Interviewer: The target is an ArsR family DNA-binding transcriptional regulator from Bacteroidota: MDVFQAIADPTRRQIISLLANASLPVNAVAHNFDMTRPAISKHLRILTKCGLVTIRKEGRERYCTVVLSQLAAIGHWVIQYQHFWTDVPDPAAYRRPTYKRRKDDQ

The starting antibody Fv is: VH: QITLKESGPTLVKPTQTLTLTCTFSGFSLSDDGVVASWIRQPPGKALEWLASIYESGDKYNNPSLKSRLTVTKDTSKNQVVLTMTNMDPVDTATYYCARFQYDDDGDYEETVWGQGTLVTVSS VL: DIQMTQSPSSLSTSVGDRVTITCRASQGVSDFLAWYQQKPGKAPKLLIYAASKLASGVASRFSGSGSGTDFTFTISSLQPEDVATYFCQQELSYPLTFGQGTKLEIK

Structure prediction before any mutation:
Amino acid sequence: MDVFQAIADPTRRQIISLLANASLPVNAVAHNFDMTRPAISKHLRILTKCGLVTIRKEGRERYCTVVLSQLAAIGHWVIQYQHFWTDVPDPAAYRRPTYKRRKDDQ
Amino acid sequence: QITLKESGPTLVKPTQTLTLTCTFSGFSLSDDGVVASWIRQPPGKALEWLASIYESGDKYNNPSLKSRLTVTKDTSKNQVVLTMTNMDPVDTATYYCARFQYDDDGDYEETVWGQGTLVTVSS
Amino acid sequence: DIQMTQSPSSLSTSVGDRVTITCRASQGVSDFLAWYQQKPGKAPKLLIYAASKLASGVASRFSGSGSGTDFTFTISSLQPEDVATYFCQQELSYPLTFGQGTKLEIK
Repeated sequence: MDVFQAIADPTRRQIISLLANASLPVNAVAHNFDMTRPAISKHLRILTKCGLVTIRKEGRERYCTVVLSQLAAIGHWVIQYQHFWTDVPDPAAYRRPTYKRRKDDQ
Repeated sequence: QITLKESGPTLVKPTQTLTLTCTFSGFSLSDDGVVASWIRQPPGKALEWLASIYESGDKYNNPSLKSRLTVTKDTSKNQVVLTMTNMDPVDTATYYCARFQYDDDGDYEETVWGQGTLVTVSS
Repeated sequence: DIQMTQSPSSLSTSVGDRVTITCRASQGVSDFLAWYQQKPGKAPKLLIYAASKLASGVASRFSGSGSGTDFTFTISSLQPEDVATYFCQQELSYPLTFGQGTKLEIK
């Protein structure tokens, strides 16, 4: 599953948003949802397989960290078509920074 | 070998409190990915989930019964206890405990259920 | 709450026939759907998990398919020992909910 497929799911986008603020244990991620632990674990596995999340075991806890640099492919794809929506009537909503190329992946 | 055994009263009177114990053997309630659940089945009717408790101690109750239900675990005795207050004849059912274990992919490949215990609520 | 609706509620058919039971969720449950078999006086037995994956030790004549809201359980060739009630269950979100069951009998 690639990064585009991984972020198509609203739950996975919410997980990325949570982890953008801090690394969290799996149980802490799960507390933000009305879902079963197996359901959350499956979402985390999908994010891990595509490289958006890493999981590190520390003692009994599994800490989740997001790798936001892995969204670069989406940014590159979106930038190709930026001119189509920069002509939309609400210009304040479209004054976003352009994607910058990274030198290294982590 | 993993086994589960429900124990407790089989007959209760209306308004009484039911306490059921599930004793687990062959695994620990502290093992990663373990979920213990209580499910009931009125005679001839569908299964109804009552409560679940995770290895972490996190627990979830059926909101239709939440004020009546308490689930706890005692890891040292490998037991999970269900308490249900204000019993009524409509609560007559077979009560099952079940153990689920999920892997890192979120799959439940194997489950183990107790044999169940019929609890009859009548005067 | 996610309601699970099974069809048909009962089914009578012959040994060797193909059996199909459907389950519909009131909201999408992705592939978090299990199928159980229950014989009279016994605890439920898991047959299918994750909508389509066969549980360990379960005969290959059982299968499941579907995703989202519409799910199908199939017995490719009915055997005498398959007389039972079959339930679907969603495992996505609390409260966990079961279908009302399909009673399968042999003519």

Designer: All structures and outcomes here come from comparing computed models of the interface, not from measurements.

Interviewer: Numbering sequentially along the antibody's heavy chain (HC) and light chain (LC), what does HC Y54F + HC D103A do?

Designer: It gives a much poorer predicted binder. In the parent sequence, HC Tyr54 rests against target Arg37 and hydrogen-bonds to its backbone, while HC Asp103 has no lasting contact. Phenylalanine lacks the hydroxyl, which may matter, but the variant cannot be placed reliably, and neither mutation can be singled out.

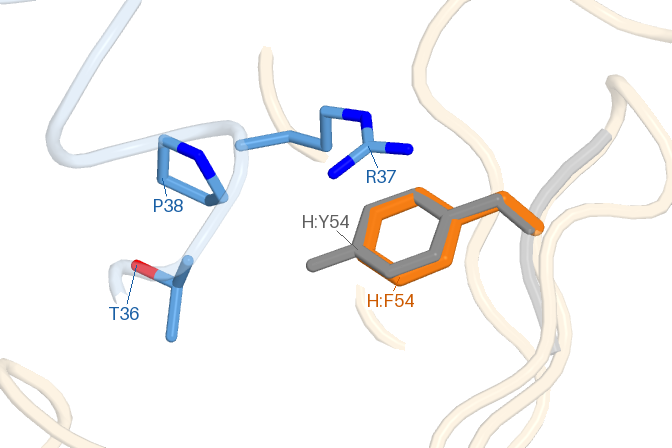
HC Y54F is overlaid on the parent pose near target Thr36, Arg37 and Pro38, with the old side chain gray, the new one orange and target residues blue. Here and below, any dashes link polar atoms that lie close in one sampled model; a bond that most other predictions lack is treated as absent in the text.

Interviewer: What about HC Y54E + LC F32I?

Designer: That variant is a poorer predicted binder. HC Glu54 still touches target Arg37 but loses the backbone hydrogen bond. LC Phe32 covers target Pro38, Ala39 and Lys42, whereas the smaller isoleucine reaches only Ala39. A salt bridge from HC Asp105 to target Arg45 also disappears, so several losses could contribute.

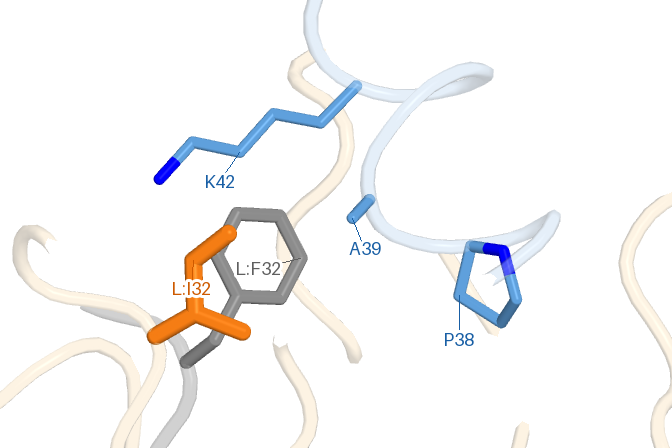
LC F32I is shown with target Pro38, Ala39 and Lys42.

Interviewer: And HC D58E + HC D104S?

Designer: The result is a poorer predicted binder. HC Glu58 keeps aspartate's contacts with target His31 but not its salt bridge to Arg37, suggesting that length matters as well as charge. Neutral HC Ser104 gives up a salt bridge to target Arg62 and only grazes Ser41.

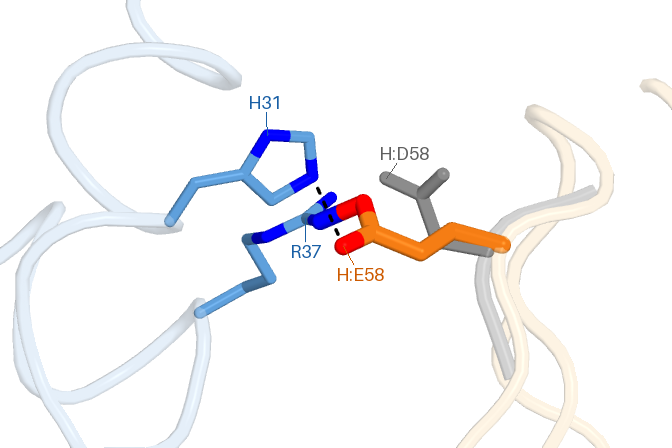
HC D58E appears with target His31 and Arg37, with the parent overlaid on the new pose.

Interviewer: How does HC Y102L + LC F32Y fare?

Designer: It is a far poorer predicted binder. Both original rings lie against target Pro38, with HC Tyr102 also meeting Arg37. Removing one ring and adding a hydroxyl to the other may disturb that fit, but the modelled placement is too uncertain to tell.

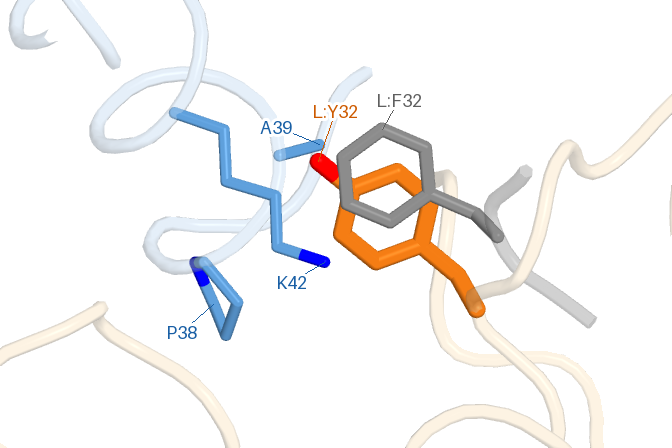
LC F32Y is drawn beside target Pro38, Ala39 and Lys42.

Interviewer: What happens with HC D58S alone?

Designer: This makes a poorer predicted binder. Serine keeps neither the contacts with target His31 nor the salt bridge to Arg37, probably because it is short and uncharged. New contacts elsewhere, including HC Ser56 against target Asn27, apparently do not compensate.

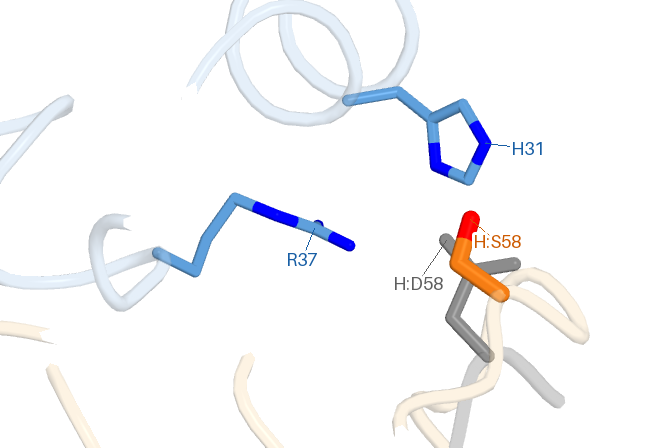
HC D58S is shown with target His31 and Arg37.

Interviewer: What comes of HC S30W + HC Y54D?

Designer: A much poorer predicted binder. In the parent sequence, the HC Ser30 backbone bonds to target Arg60, and HC Tyr54 holds target Arg37. Added bulk at the first site or the missing ring at the second could be responsible, but no dependable arrangement emerges to explain it.

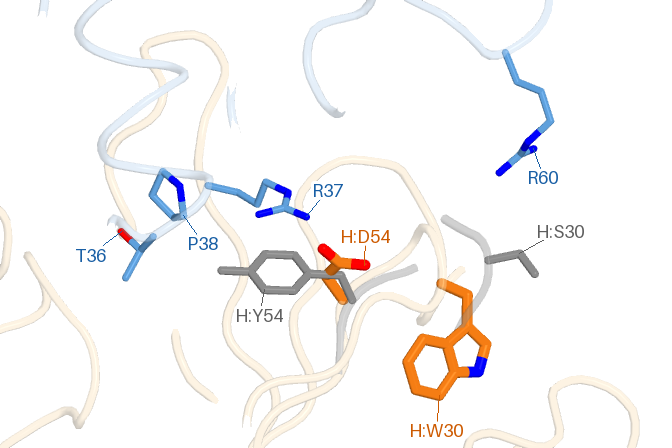
HC S30W + HC Y54D is overlaid on the parent pose with target Thr36, Arg37, Pro38 and Arg60.

Interviewer: And HC Y60D + HC Y102L?

Designer: This pair yields a poorer predicted binder. HC Leu102 loses the ring's packing against target Arg37 and Pro38. HC position 60 goes from brushing target His31 to brushing target Arg37, Arg102 and Asp105. The antibody shifts and sheds hydrogen bonds to target His31, Arg37 and Arg60, so the cost seems widely spread.

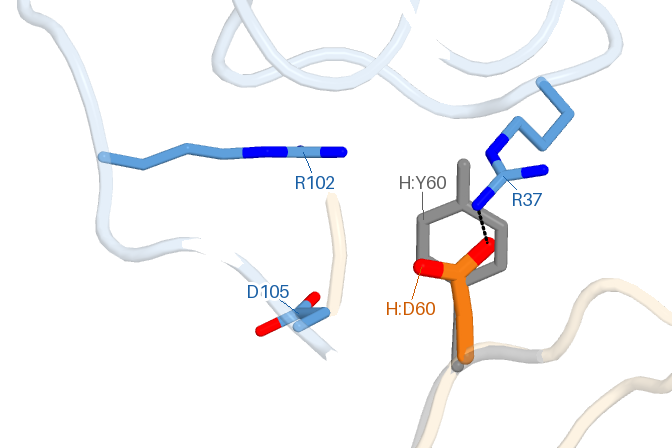
HC Y60D appears with target Arg37, Arg102 and Asp105, with the parent overlaid on the new pose.

Interviewer: What does HC S30D do?

Designer: It produces a better predicted binder, which becomes the parent sequence. Serine and aspartate make the same backbone hydrogen bond to target Arg60, so the contacts do not explain the gain. A negative charge near that arginine may add longer-range attraction.

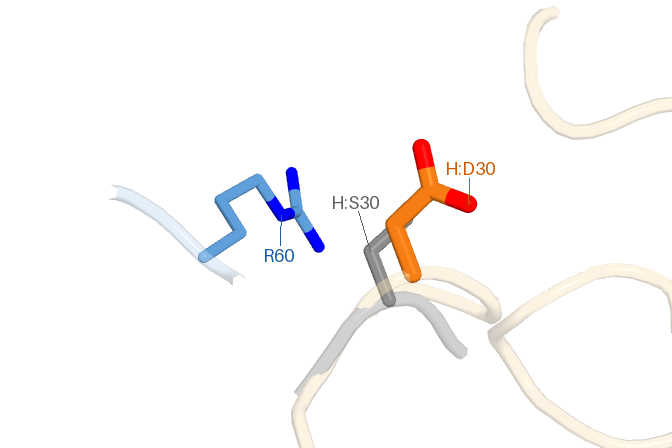
HC S30D is drawn beside target Arg60.

Interviewer: How about HC G106D + LC L92Y?

Designer: The variant is a better predicted binder, and both mutations carry forward. LC Tyr92 retains leucine's packing with target Met35 and backbone pairing with Thr36. It also reaches target Ala39 and adds hydrogen bonds to Thr36 and His43, as suits a long ring with a polar tip. HC Gly106 skims target Pro38 and Ser41, while its replacement finds no stable partner here. Tyrosine looks the likelier contributor, though the pair leaves that unproven.

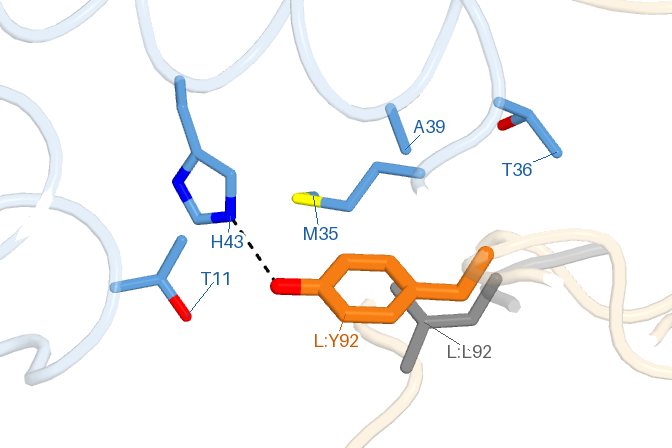
LC L92Y is shown with target Thr11, Met35, Thr36, Ala39 and His43.

Interviewer: What is the effect of HC Y108I?

Designer: It leaves a poorer predicted binder. Tyrosine sits against target Pro38, and isoleucine makes no consistent contact. LC Tyr92 also loses a bond to target Thr36. Although HC Asp106 gains partners in target Ser41 and Arg62, a branched side chain may support this loop less well than a ring.

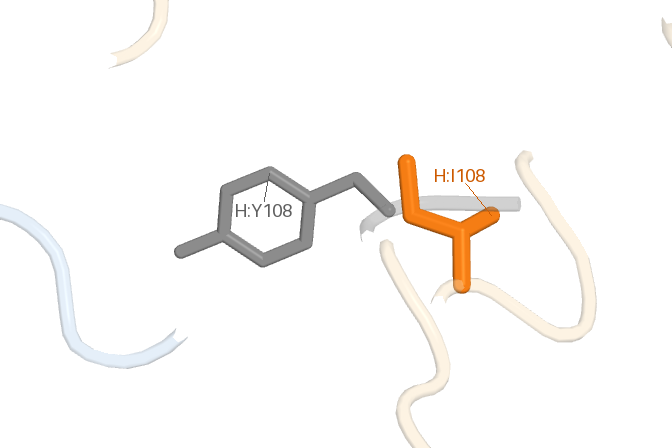
HC Y108I is shown with the parent overlaid on the new pose and no target residue near enough to draw.

Interviewer: And HC S56G + LC Y94R?

Designer: Together they make a poorer predicted binder. LC Tyr94 lies along target Asp34, Met35 and Thr36. Arginine keeps the Asp34 contacts and bonds to the target backbone at Phe33 and Met35, but loses the packing against Met35 and Thr36. HC Gly56 drops light contacts with target Asn27 and Arg37, and the antibody shifts. The added polar bonds may be a poor trade for the ring's surface.

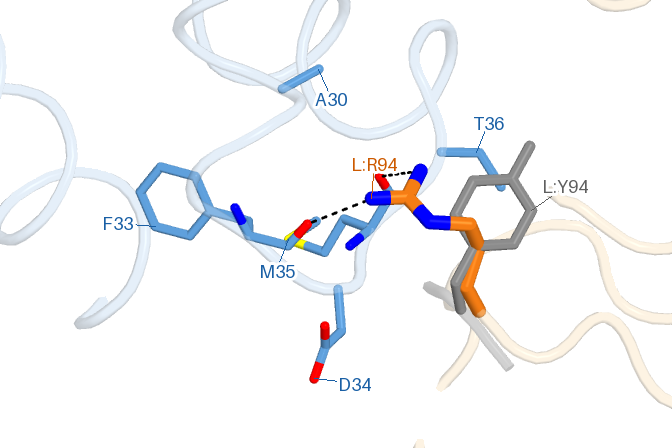
LC Y94R appears with target Ala30, Phe33, Asp34, Met35 and Thr36.

Interviewer: Where does LC F32Y + LC Y92L land?

Designer: It is a much poorer predicted binder. Back at leucine, LC position 92 keeps only its backbone pairing with target Thr36, losing Met35, Ala39 and His43. LC Tyr32 touches the same residues as phenylalanine, but nearby LC Ser30 loses a hydrogen bond to target Lys42. Both variants containing LC F32Y fall steeply, so the hydroxyl may share the blame.

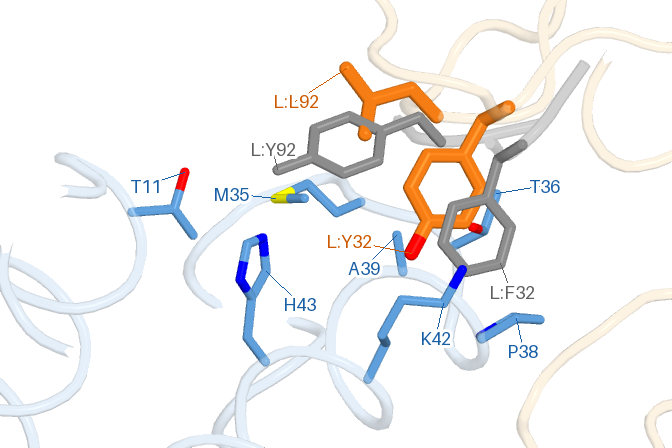
LC F32Y + LC Y92L is drawn with target Thr11, Met35, Thr36, Pro38, Ala39, Lys42 and His43.

Interviewer: What about HC Y108F + LC S30D?

Designer: That gives a better predicted binder and the new parent sequence. LC Asp30 replaces serine's hydrogen bond to target Lys42 with packing and a salt bridge, a plausible source of the gain, though not an isolated one. HC Phe108 loses the contact with target Pro38, just as isoleucine does, so that loss alone may not explain the isoleucine result.

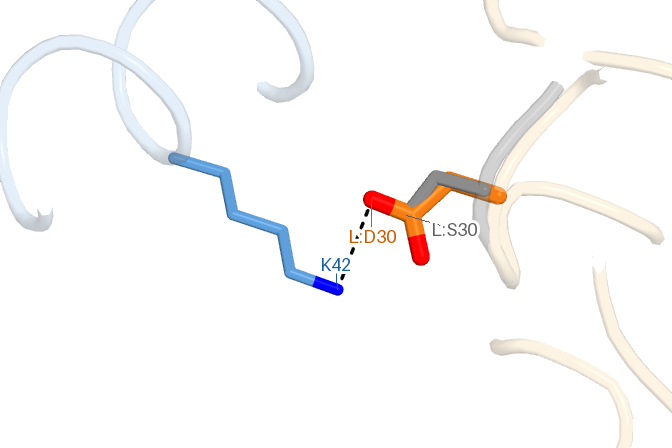
LC S30D is shown beside target Lys42.

Interviewer: How does HC Y60T + LC E91Q compare?

Designer: It comes out a poorer predicted binder. In this parent sequence, HC Tyr60 leans on target His31 and hydrogen-bonds to its side chain and backbone, whereas threonine hardly reaches it. LC Gln91 preserves the backbone bond to target Thr36. That points toward the lost tyrosine, although removing glutamate's charge could also matter.

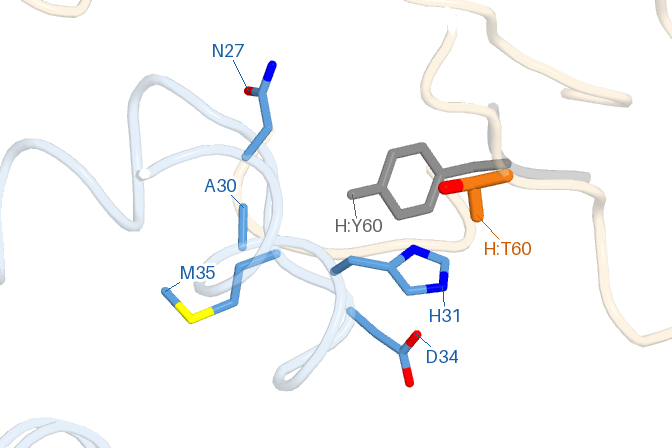
HC Y60T appears with target Asn27, Ala30, His31, Asp34 and Met35.

Interviewer: And HC G33P + HC Y54F?

Designer: This is a poorer predicted binder. HC Pro33 presses against target Arg37, which glycine only grazes. HC Phe54, however, loses both the packing and the hydrogen bond with that arginine and meets target Asn27 instead. The hydroxyl may hold the ring in place, or proline may displace it.

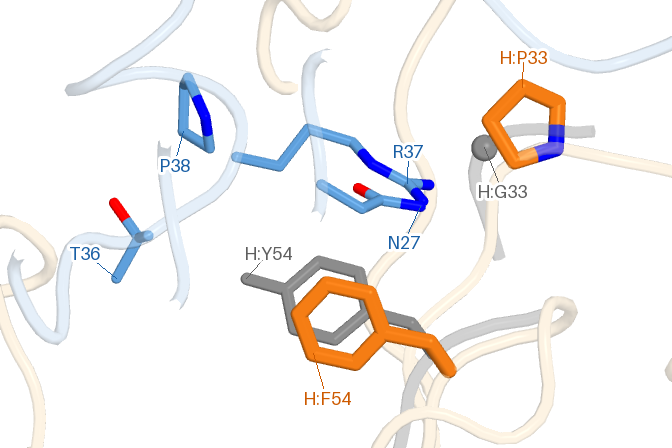
HC G33P + HC Y54F is drawn with target Asn27, Thr36, Arg37 and Pro38.

Interviewer: What does HC D106Y + LC Y92T do?

Designer: It makes a poorer predicted binder. By now HC Asp106 nestles against target Arg37, Pro38 and Ser41, with a salt bridge to the arginine and a hydrogen bond to the serine. Uncharged tyrosine merely skims target Pro38 and Arg45. LC Thr92 keeps the backbone bonds to target Thr36 but no longer reaches Met35, Ala39 or His43. Either loss could account for the decline.

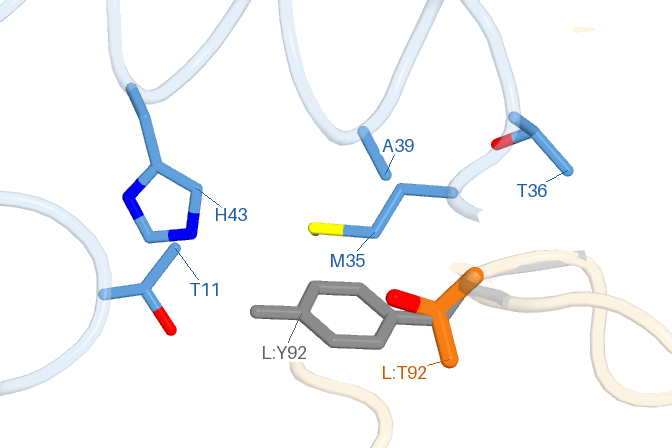
LC Y92T is shown with target Thr11, Met35, Thr36, Ala39 and His43.

Interviewer: Which design is best overall?

Designer: The one carrying HC S30D + HC G106D + HC Y108F + LC S30D + LC L92Y. It is a much better predicted binder than the start, with a confidently modelled interface. Its sequence is: VH: QITLKESGPTLVKPTQTLTLTCTFSGFSLDDDGVVASWIRQPPGKALEWLASIYESGDKYNNPSLKSRLTVTKDTSKNQVVLTMTNMDPVDTATYYCARFQYDDDDDFEETVWGQGTLVTVSS VL: DIQMTQSPSSLSTSVGDRVTITCRASQGVDDFLAWYQQKPGKAPKLLIYAASKLASGVASRFSGSGSGTDFTFTISSLQPEDVATYFCQQEYSYPLTFGQGTKLEIK

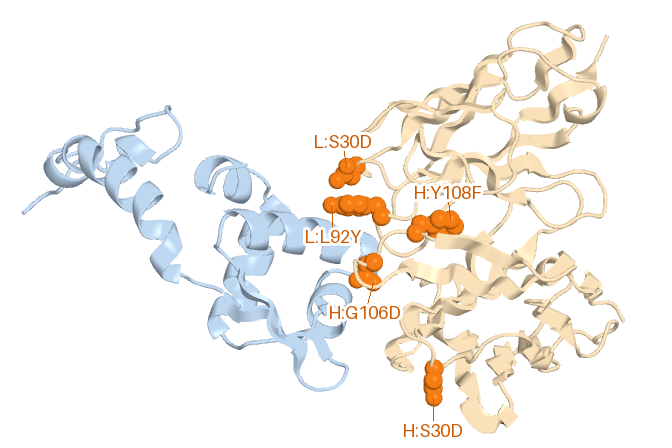
The whole final complex shows the target in pale blue, the binder in pale orange and side chains that differ from the start as orange spheres.

Interviewer: What does this target want from a binder?

Designer: The predictions favor aromatic rings along the target's stretch from His31 to His43. Tyrosines suit places that offer both packing and hydrogen bonding: HC 60 at target His31, HC 54 at target Arg37, and LC 92 at target Met35, Ala39 and His43. HC Tyr102 and LC Phe32 cover target Pro38, while the backbone of LC 91, 92 and 94 bonds to target Thr36 or Asp34.

Around those rings, they favor acidic side chains facing the target's basic ones. LC Asp30 and Asp31 pair with target Lys42, HC Glu55 and Asp106 with target Arg37, HC Asp107 with target Arg45, and HC Asp32 with target Arg60. Aspartate is also preferred to serine at HC 30 and 58, and a ring to isoleucine at HC 108, although none of these is a main contact in the final model.

The predictions disfavor replacing the contact rings with smaller or charged side chains. Even HC Y54F and LC F32Y, which each change only a hydroxyl, appear solely in poorer predicted binders, though always alongside another mutation.